# Design review of an antibody Fv against a DksA C4-type domain protein

The starting design is an antibody Fv modelled against a DksA C4-type domain-containing protein from Actinomycetota, where it sits across part of a helix and the loop that follows. Everything said here about binding, structures and outcomes alike, comes from computational prediction and not from measurement.

Target sequence: MEAARARSLLEAERAEIQSLLAELASVGGEDRDAERETGDKADSANPLSAEGVDDAVVESLRDRLTAIERAEKRLQDGIFGLSVRSRTPIPDERLEAMPTAELTVEEASEQP

Starting design: VH: EVTLKESGPALVKPTQTLTLTCTFSGFSLAELLTGIGWIRQPPGKALEWLANIEWDDYKSYNPSLKNRLTISKDTSKNQVVLTMTNMDPVDTATYYCAREEKLAFDVWGQGTMVTVSS VL: DIQMTQSPSSLSASVGDRVTITCLASEDVNKFVAWYQQKPGKAPKLLIYAASNLQSGVPSRFSGSGSGTDYTLTISSLQPEDFATYYCQQGLSWPLTFGGGTKVEIK

Computed backbone of the complex, before any changes:
């Protein structure tokens, strides 16, 4: 895979994740402001589900950012597209779908 | 400042097990695609790769020595340990540990001479 | 296993000479070749990584080139401190392998 294509894929994914994280932070802050402004909590149905889902979603998005940072380092170091274990080429088809892939499909299925 | 230092016995008897420790500082083995390798050099001879351990605990061994080598790490102590069983006089060499970055050994320890003799 | 065949095994040259050392890989190593300098009684020192990249702190008279199976280390103007043994090494494929070394002697 060309380095410019890999960089483009990673930049687009990073921008999407950062936008989603900013959106979730705004929703969380708005919920606190709404509670403060009313002075009385609405029914329990509104805040409970949003808090639990937000925490899990935020954690997942941060994990994806970490994977992007690792892929960007591989790209900077000139080793993007090689398995971090066997150093064999990861197929371009896999990298197009998952530019953060560190292993071949075969290697990933053997991971304990 | 990145440093590595090998430690272990200078003299080993044939059939004994050699244990070498690489103590390093100035970097973390948890850093992406960072590895520690062991390389040996018999007196007056070429360099021979022995084993690598990677940031994700992936381990690789020289296949001619695979049954004799074990590599492990202790990230809390910044140490990598190489164990080599059934030592023989032909294993007399200087043993180096080195950091691998970008698929090259960019920083080396000073080496430790191991003599295998009755 | 990828064998690295290094030539010459030794050479003698004068200060100021251009020195060229060759390394042939038995298979394509995709430019993942490193060059090391080793002085007597000392650990190897990385000079070149990824075939052509100069390691930080290494003098600019050292350069690397090559692709596929053929790789070259060049010293553009040999200095007295360049008396050493030089090794190539491929980092692409397990097991990692070194060339047999080239001893450079200063006349």
């Amino acid at each position: 895979m060309e380095a410019a294509r890999a960089r483009s894929l990673l930049e687009a994914e990073r921008a999407e994740i950062q936008s989603l994280l900013a959106e979730l932070a705004s929703v969380g802050g708005e919920d606190r402001d709404a509670e403060r402004e009313t002075g009385d909590k609405a029914d329990s149905a509104n805040p409970l589900s949003a808090e639990g889902v937000d925490d899990a979603v935020v954690e997942s998005l941060r994990d994806r950012l970490t994977a992007i940072e690792r892929a960007e380092k591989r790209l900077q170091d000139g080793i993007f597209g090689l398995s971090v274990r066997s150093r064999t080429p990861i197929p371009d088809e896999r990298l197009e779908a998952m530019p953060t892939a560190e292993l071949t499909v075969e290697e990933a299925s053997e991971q304990p | 400042e990145v440093t590595l230092k090998e430690s272990g016995p200078a003299l080993v008897k044939p059939t004994q097990t050699l244990t070498l420790t690489c103590t390093f500082s100035g970097f973390s083995l948890a850093e992406l695609l960072t590895g520690i390798g062991w390389i040996r050099q018999p007196p007056g001879k070429a360099l021979e790769w022995l084993a690598n351990i990677e940031w994700d605990d992936y381990k690789s061994y020289n296949p001619s020595l695979k049954n004799r080598l074990t590599i492990s790490k202790d990230t809390s102590k910044n140490q990598v340990v190489l164990t080599m069983t059934n030592m023989d006089p032909v294993d007399t060499a200087t043993y180096y540990c080195a950091r691998e970055e970008k698929l090259a050994f960019d920083v080396w320890g000073q080496g430790t001479m191991v003599t295998v003799s009755s | 296993d990828i064998q690295m065949t290094q030539s010459p095994s030794s050479l003698s040259a004068s200060v100021g000479d251009r020195v060229t050392i060759t390394c042939l890989a038995s298979e394509d190593v995709n430019k993942f070749v490193a060059w090391y300098q080793q002085k007597p009684g000392k650990a190897p020192k990385l000079l070149i990584y990824a075939a052509s990249n100069l390691q930080s702190g290494v003098p600019s008279r050292f350069s690397g080139s090559g692709s596929g199976t053929d790789y070259t280390l060049t010293i553009s103007s040999l200095q007295p401190e360049d008396f050493a043994t030089y090794y190539c090494q491929q980092g692409l494929s397990w097991p990692l392998t070194f060339g047999g070394g080239t001893k450079v002697e200063i006349k």

Residues are numbered sequentially along each chain, without an antibody numbering scheme. On the target's loop, Arg87 forms salt bridges with heavy-chain Glu54 and Glu100 and a hydrogen bond with the backbone of light-chain Gly91. Target Arg85 pairs with heavy-chain Asp56. Heavy-chain Tyr58 and Leu103 and light-chain Phe32 and Trp94 also lie against this loop. Heavy-chain Leu32, Leu33, Trp55 and Lys102 meet the helix, while heavy-chain Glu101 sits near the like charge of target Asp77. Each candidate is compared with the parent sequence, meaning the best design up to that point.

1. Heavy-chain N52E puts an acid in place of Asn52, a CDR-H2 residue that only grazes target Arg87. The swap is predicted to impair binding and is not kept. The candidate cannot be placed reliably on the target, so its contacts are unknown. With heavy-chain Glu54 and Glu100 already paired to that arginine, another carboxylate may concentrate too much negative charge.

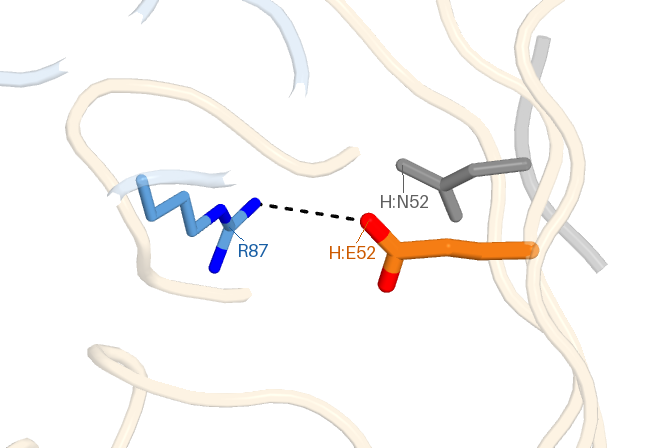
Heavy-chain N52E beside target Arg87, with the old side chain in gray, the new one in orange and the target in blue. Dashes in these pictures mark polar contacts in a single prediction; some don't hold up in repeat predictions, and the text doesn't count them.

2. Heavy-chain Y58L exchanges the CDR-H2 ring that rests on target Arg85 for a branched aliphatic group. Predicted affinity falls sharply, and the parent sequence stands. No dependable pose emerges. An aromatic face is a good partner for the flat, charged end of an arginine, and leucine probably cannot replace it through hydrophobicity alone.

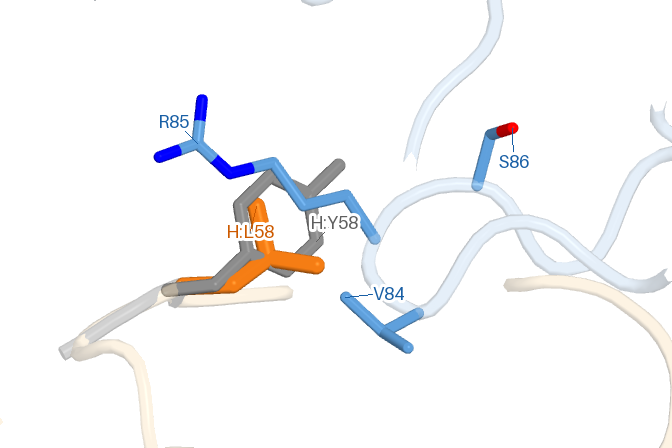
Heavy-chain Y58L laid onto the parent's pose, with target Val84, Arg85 and Ser86.

3. In CDR-H3, heavy-chain Leu103 lies against target Ile79 and Arg87, and L103T makes it shorter and more polar. This is predicted to impair binding severely, so leucine stays. The modelled complex is too uncertain to read, but threonine plausibly lacks the reach and nonpolar surface to span both target residues.

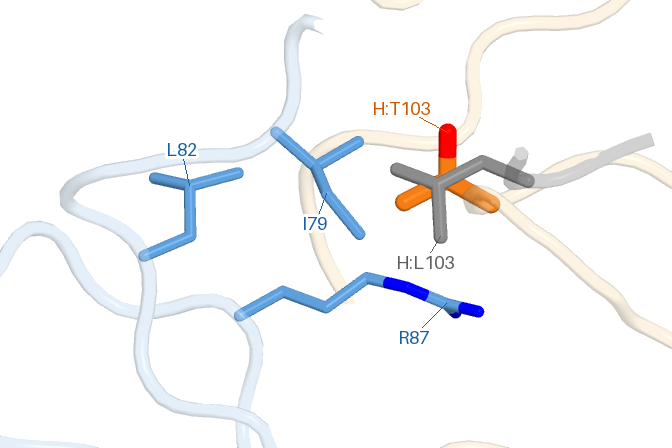
Heavy-chain L103T with target Ile79, Leu82 and Arg87.

4. Heavy-chain E100D shortens the CDR-H3 acid that forms a salt bridge with target Arg87, while keeping its charge. Predicted affinity falls, and the candidate is set aside. Without a trustworthy pose, the fate of the bridge is unknown. A reasonable inference is that the carboxylate needs glutamate's extra methylene to reach the arginine.

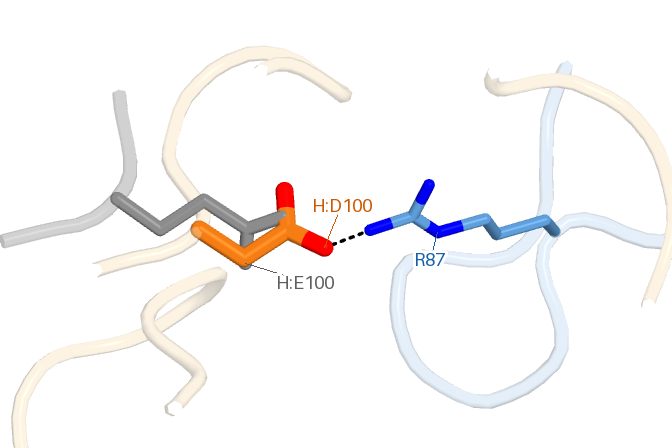
Heavy-chain E100D with target Arg87.

5. Heavy-chain S60V replaces a small polar CDR-H2 residue that has no consistent contact with the target. The swap is predicted to improve binding, and this candidate becomes the parent sequence. Val60 makes no consistent contact either, so the interface does not explain the gain. Valine favors extended backbone conformations and might steady the strand that carries heavy-chain Tyr58.

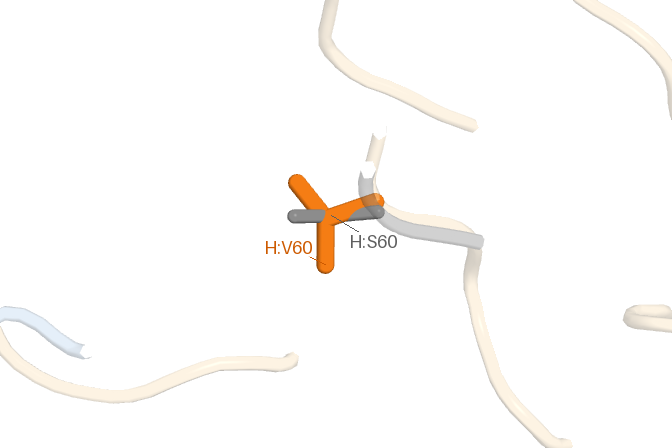
Heavy-chain S60V, with no target residue near enough to draw.

6. Heavy-chain Y58T keeps a hydroxyl at the position that leans on target Arg85 but removes the ring. The result is a large fall in predicted affinity, and Tyr58 is retained. The candidate has no well-defined placement. A hydroxyl held so close to the backbone is unlikely to stand in for tyrosine's broad surface.

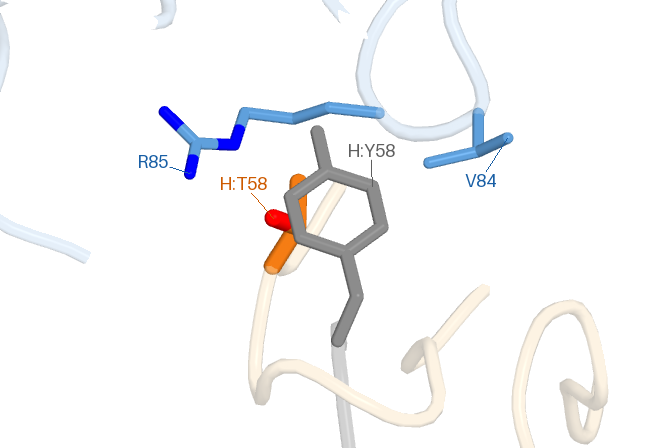
Heavy-chain Y58T with target Val84 and Arg85.

7. Heavy-chain Thr34, in CDR-H1, has no regular partner on the target, and T34L makes it longer and nonpolar. Predicted affinity rises, so the swap joins S60V in the parent sequence. Leu34 just brushes target Arg87. So light a contact is a thin explanation, and leucine may also fill space among the antibody's own loops.

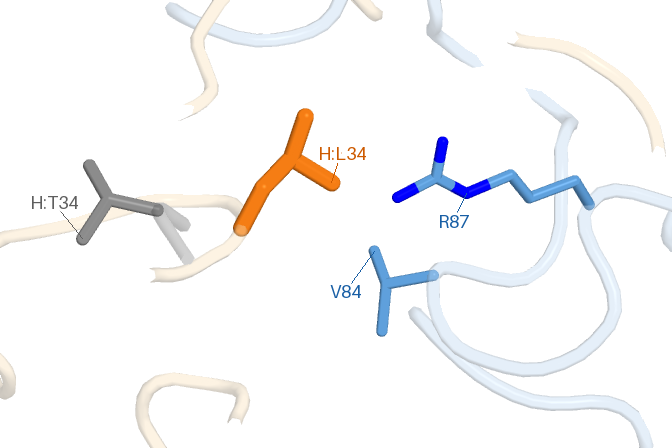
Heavy-chain T34L with target Val84 and Arg87, the earlier binder laid onto the new pose.

8. Heavy-chain L34W puts a bulky indole where that leucine skims target Arg87. This candidate is predicted to bind less well, and Leu34 stays. Trp34 finds no lasting target contact, and the salt bridge between heavy-chain Asp56 and target Arg85 disappears. The large ring may displace neighboring CDR-H2, which suggests that this position has room for only moderate bulk.

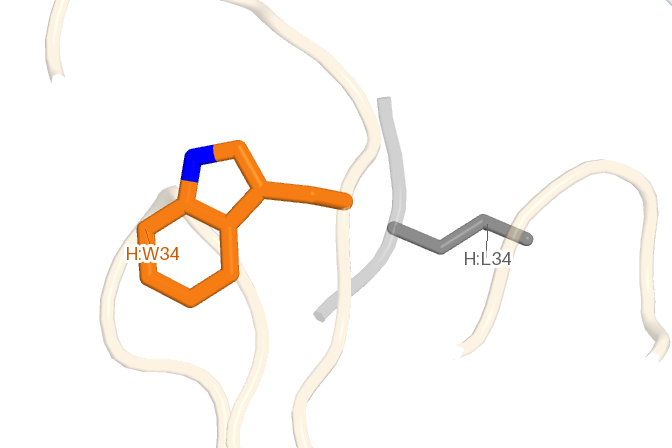
Heavy-chain L34W, with the earlier binder laid onto the new pose and no target residue close enough to show.

9. In the current parent sequence, heavy-chain Leu32 of CDR-H1 hydrogen-bonds through its backbone to target Arg70, and L32I moves the branch point of its side chain. Predicted affinity is essentially unchanged, and the swap is not carried forward. Ile32 makes the same hydrogen bond, as might be expected when a contact uses the main chain and the side chains are so alike.

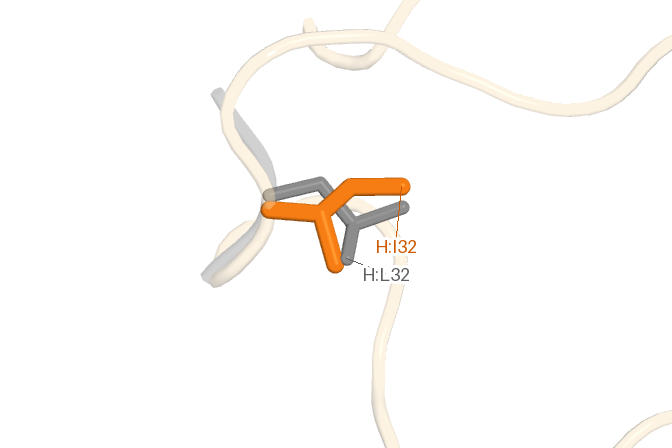
Heavy-chain L32I, with no target residue within drawing range.

10. Light-chain Trp94, in CDR-L3, hydrogen-bonds to the backbone of target Arg85 and lies against Arg87. W94Q substitutes a flexible amide. Predicted affinity drops steeply, leaving the parent sequence as it is. Gln94 makes only glancing contact with target Arg85, Ser86 and Arg87. Glutamine can donate a hydrogen bond, but it seems to lack the rigid, flat surface that both positions the donor and covers the arginine.

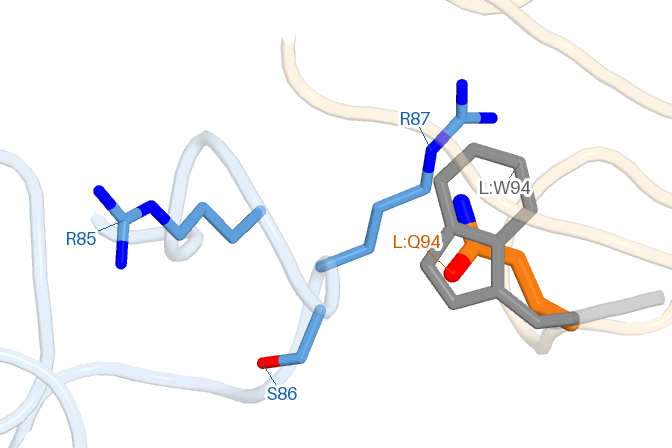
Light-chain W94Q with target Arg85, Ser86 and Arg87.

11. Heavy-chain L103A trims the side chain touching target Ile79 and Arg87 to a methyl group. The swap is predicted to impair binding greatly and is dropped. No reliable pose is available. Since nonpolar alanine fares poorly just as threonine does, lost size is a likelier common cause than added polarity.

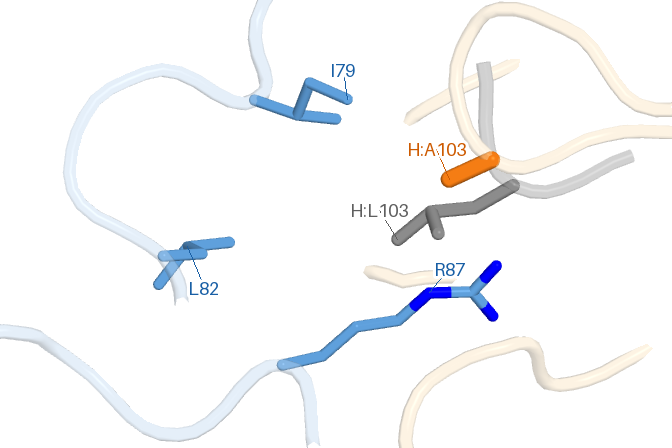
Heavy-chain L103A with target Ile79, Leu82 and Arg87.

12. Light-chain W94Y offers a smaller aromatic in place of the indole that covers target Arg87 and bonds to the Arg85 backbone. Predicted affinity falls, though less than with glutamine, and Trp94 remains. Tyr94 still rests on Arg87 and now hydrogen-bonds to it, but the bond to Arg85 is gone. A ring appears to preserve part of the interaction, while the new bond apparently does not make up for what the indole supplies.

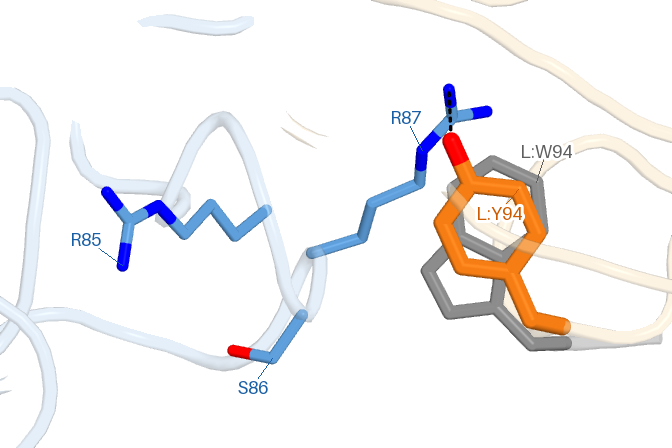
Light-chain W94Y with target Arg85, Ser86 and Arg87.

13. Heavy-chain Y58E replaces the ring lying on target Arg85 with a side chain opposite in charge to the arginine. Binding is predicted to be much weaker, and the parent sequence is kept. Glu58 still touches Arg85 but forms no salt bridge. In the parent that arginine already pairs with heavy-chain Asp56, and the leucine, threonine and glutamate results together suggest that position 58 contributes through its ring.

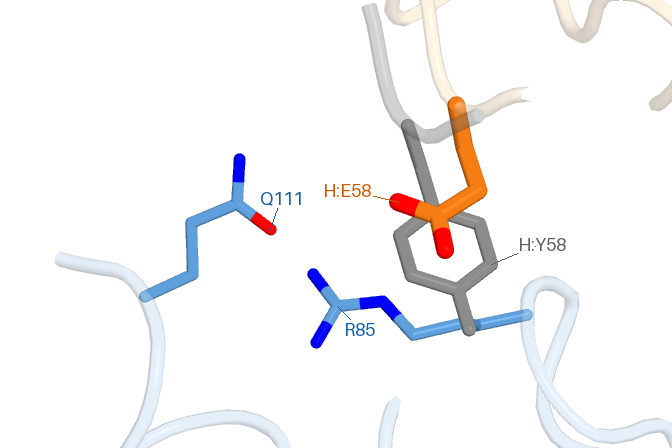
Heavy-chain Y58E with target Arg85 and Gln111.

14. Heavy-chain L32Y places a phenol on the residue whose backbone hydrogen-bonds to target Arg70. It is predicted to improve binding and enters the parent sequence. Tyr32 lies against target Arg70, Arg74 and Glu102 and hydrogen-bonds to Arg74 and Glu102, while the earlier backbone bond is no longer seen. The gain probably comes from combining a flat ring with a polar tip, which neither leucine nor isoleucine can offer this charged patch.

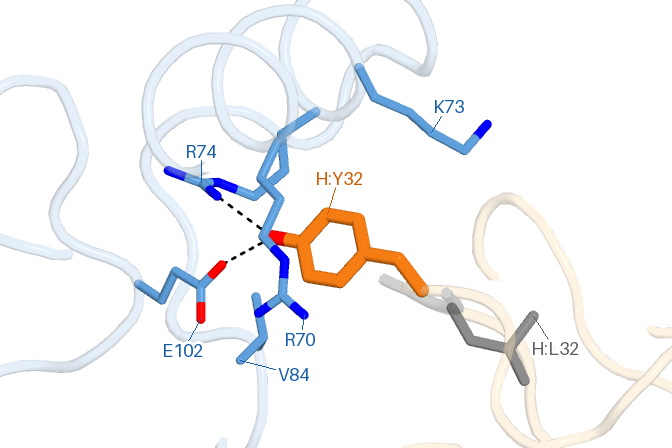
Heavy-chain L32Y with target Arg70, Lys73, Arg74, Val84 and Glu102.

15. Heavy-chain Leu33, in CDR-H1, nestles among target Lys73, Arg74, Ile79 and Val84, and L33I changes its shape at the same size. Predicted affinity holds about level, so the parent sequence keeps leucine. Ile33 loses touch with Arg74 but retains the other contacts, which seem sufficient to maintain the packing.

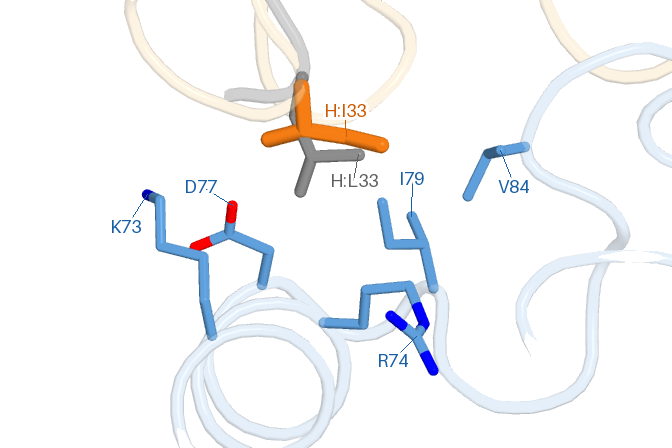
Heavy-chain L33I with target Lys73, Arg74, Asp77, Ile79 and Val84.

The best design of the series is candidate 14, which carries heavy-chain S60V, T34L and L32Y. Its predicted binding is far better than that of the starting design, and its interface is modelled with confidence.

Final design: VH: EVTLKESGPALVKPTQTLTLTCTFSGFSLAEYLLGIGWIRQPPGKALEWLANIEWDDYKVYNPSLKNRLTISKDTSKNQVVLTMTNMDPVDTATYYCAREEKLAFDVWGQGTMVTVSS VL: DIQMTQSPSSLSASVGDRVTITCLASEDVNKFVAWYQQKPGKAPKLLIYAASNLQSGVPSRFSGSGSGTDYTLTISSLQPEDFATYYCQQGLSWPLTFGGGTKVEIK

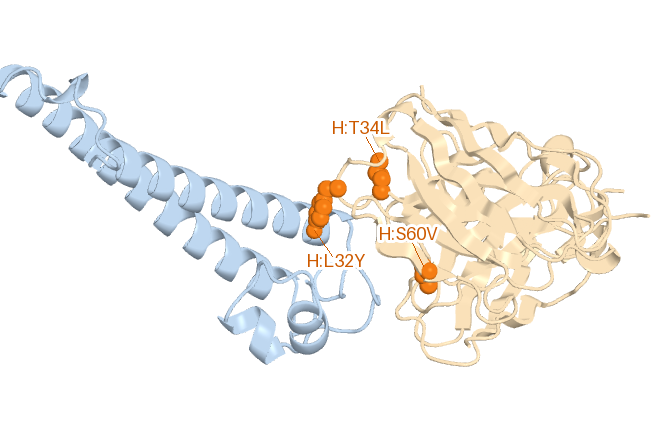
The whole final complex, with the target in pale blue, the binder in pale orange and the side chains that differ from the start as orange spheres.

Some unchanged residues also sit differently in this model. Heavy-chain Trp55 rests on target Val84 instead of Arg70, light-chain Leu92 meets target Leu82, and heavy-chain Glu54 no longer shows its salt bridge to target Arg87.

The predictions favor a binder that surrounds the target's loop arginines with rings, nonpolar bulk and well-placed acids. Target Arg85 is best served by heavy-chain Tyr58, alongside the salt bridge from heavy-chain Asp56, with light-chain Trp94 bonding to its backbone. Target Arg87 favors that same indole, the full length of heavy-chain Glu100, and a leucine at heavy-chain 103 that also reaches target Ile79. Toward the helix, the models prefer tyrosine at heavy-chain 32 and accept leucine or isoleucine at 33. Leucine at heavy-chain 34 and valine at 60 are favored despite little or no direct contact. The predictions argue against removing the ring at heavy-chain 58, replacing light-chain Trp94, shortening heavy-chain 100 or 103, and enlarging heavy-chain 34 to tryptophan. They also disfavor glutamate at heavy-chain 52 or 58, however inviting the nearby arginines look.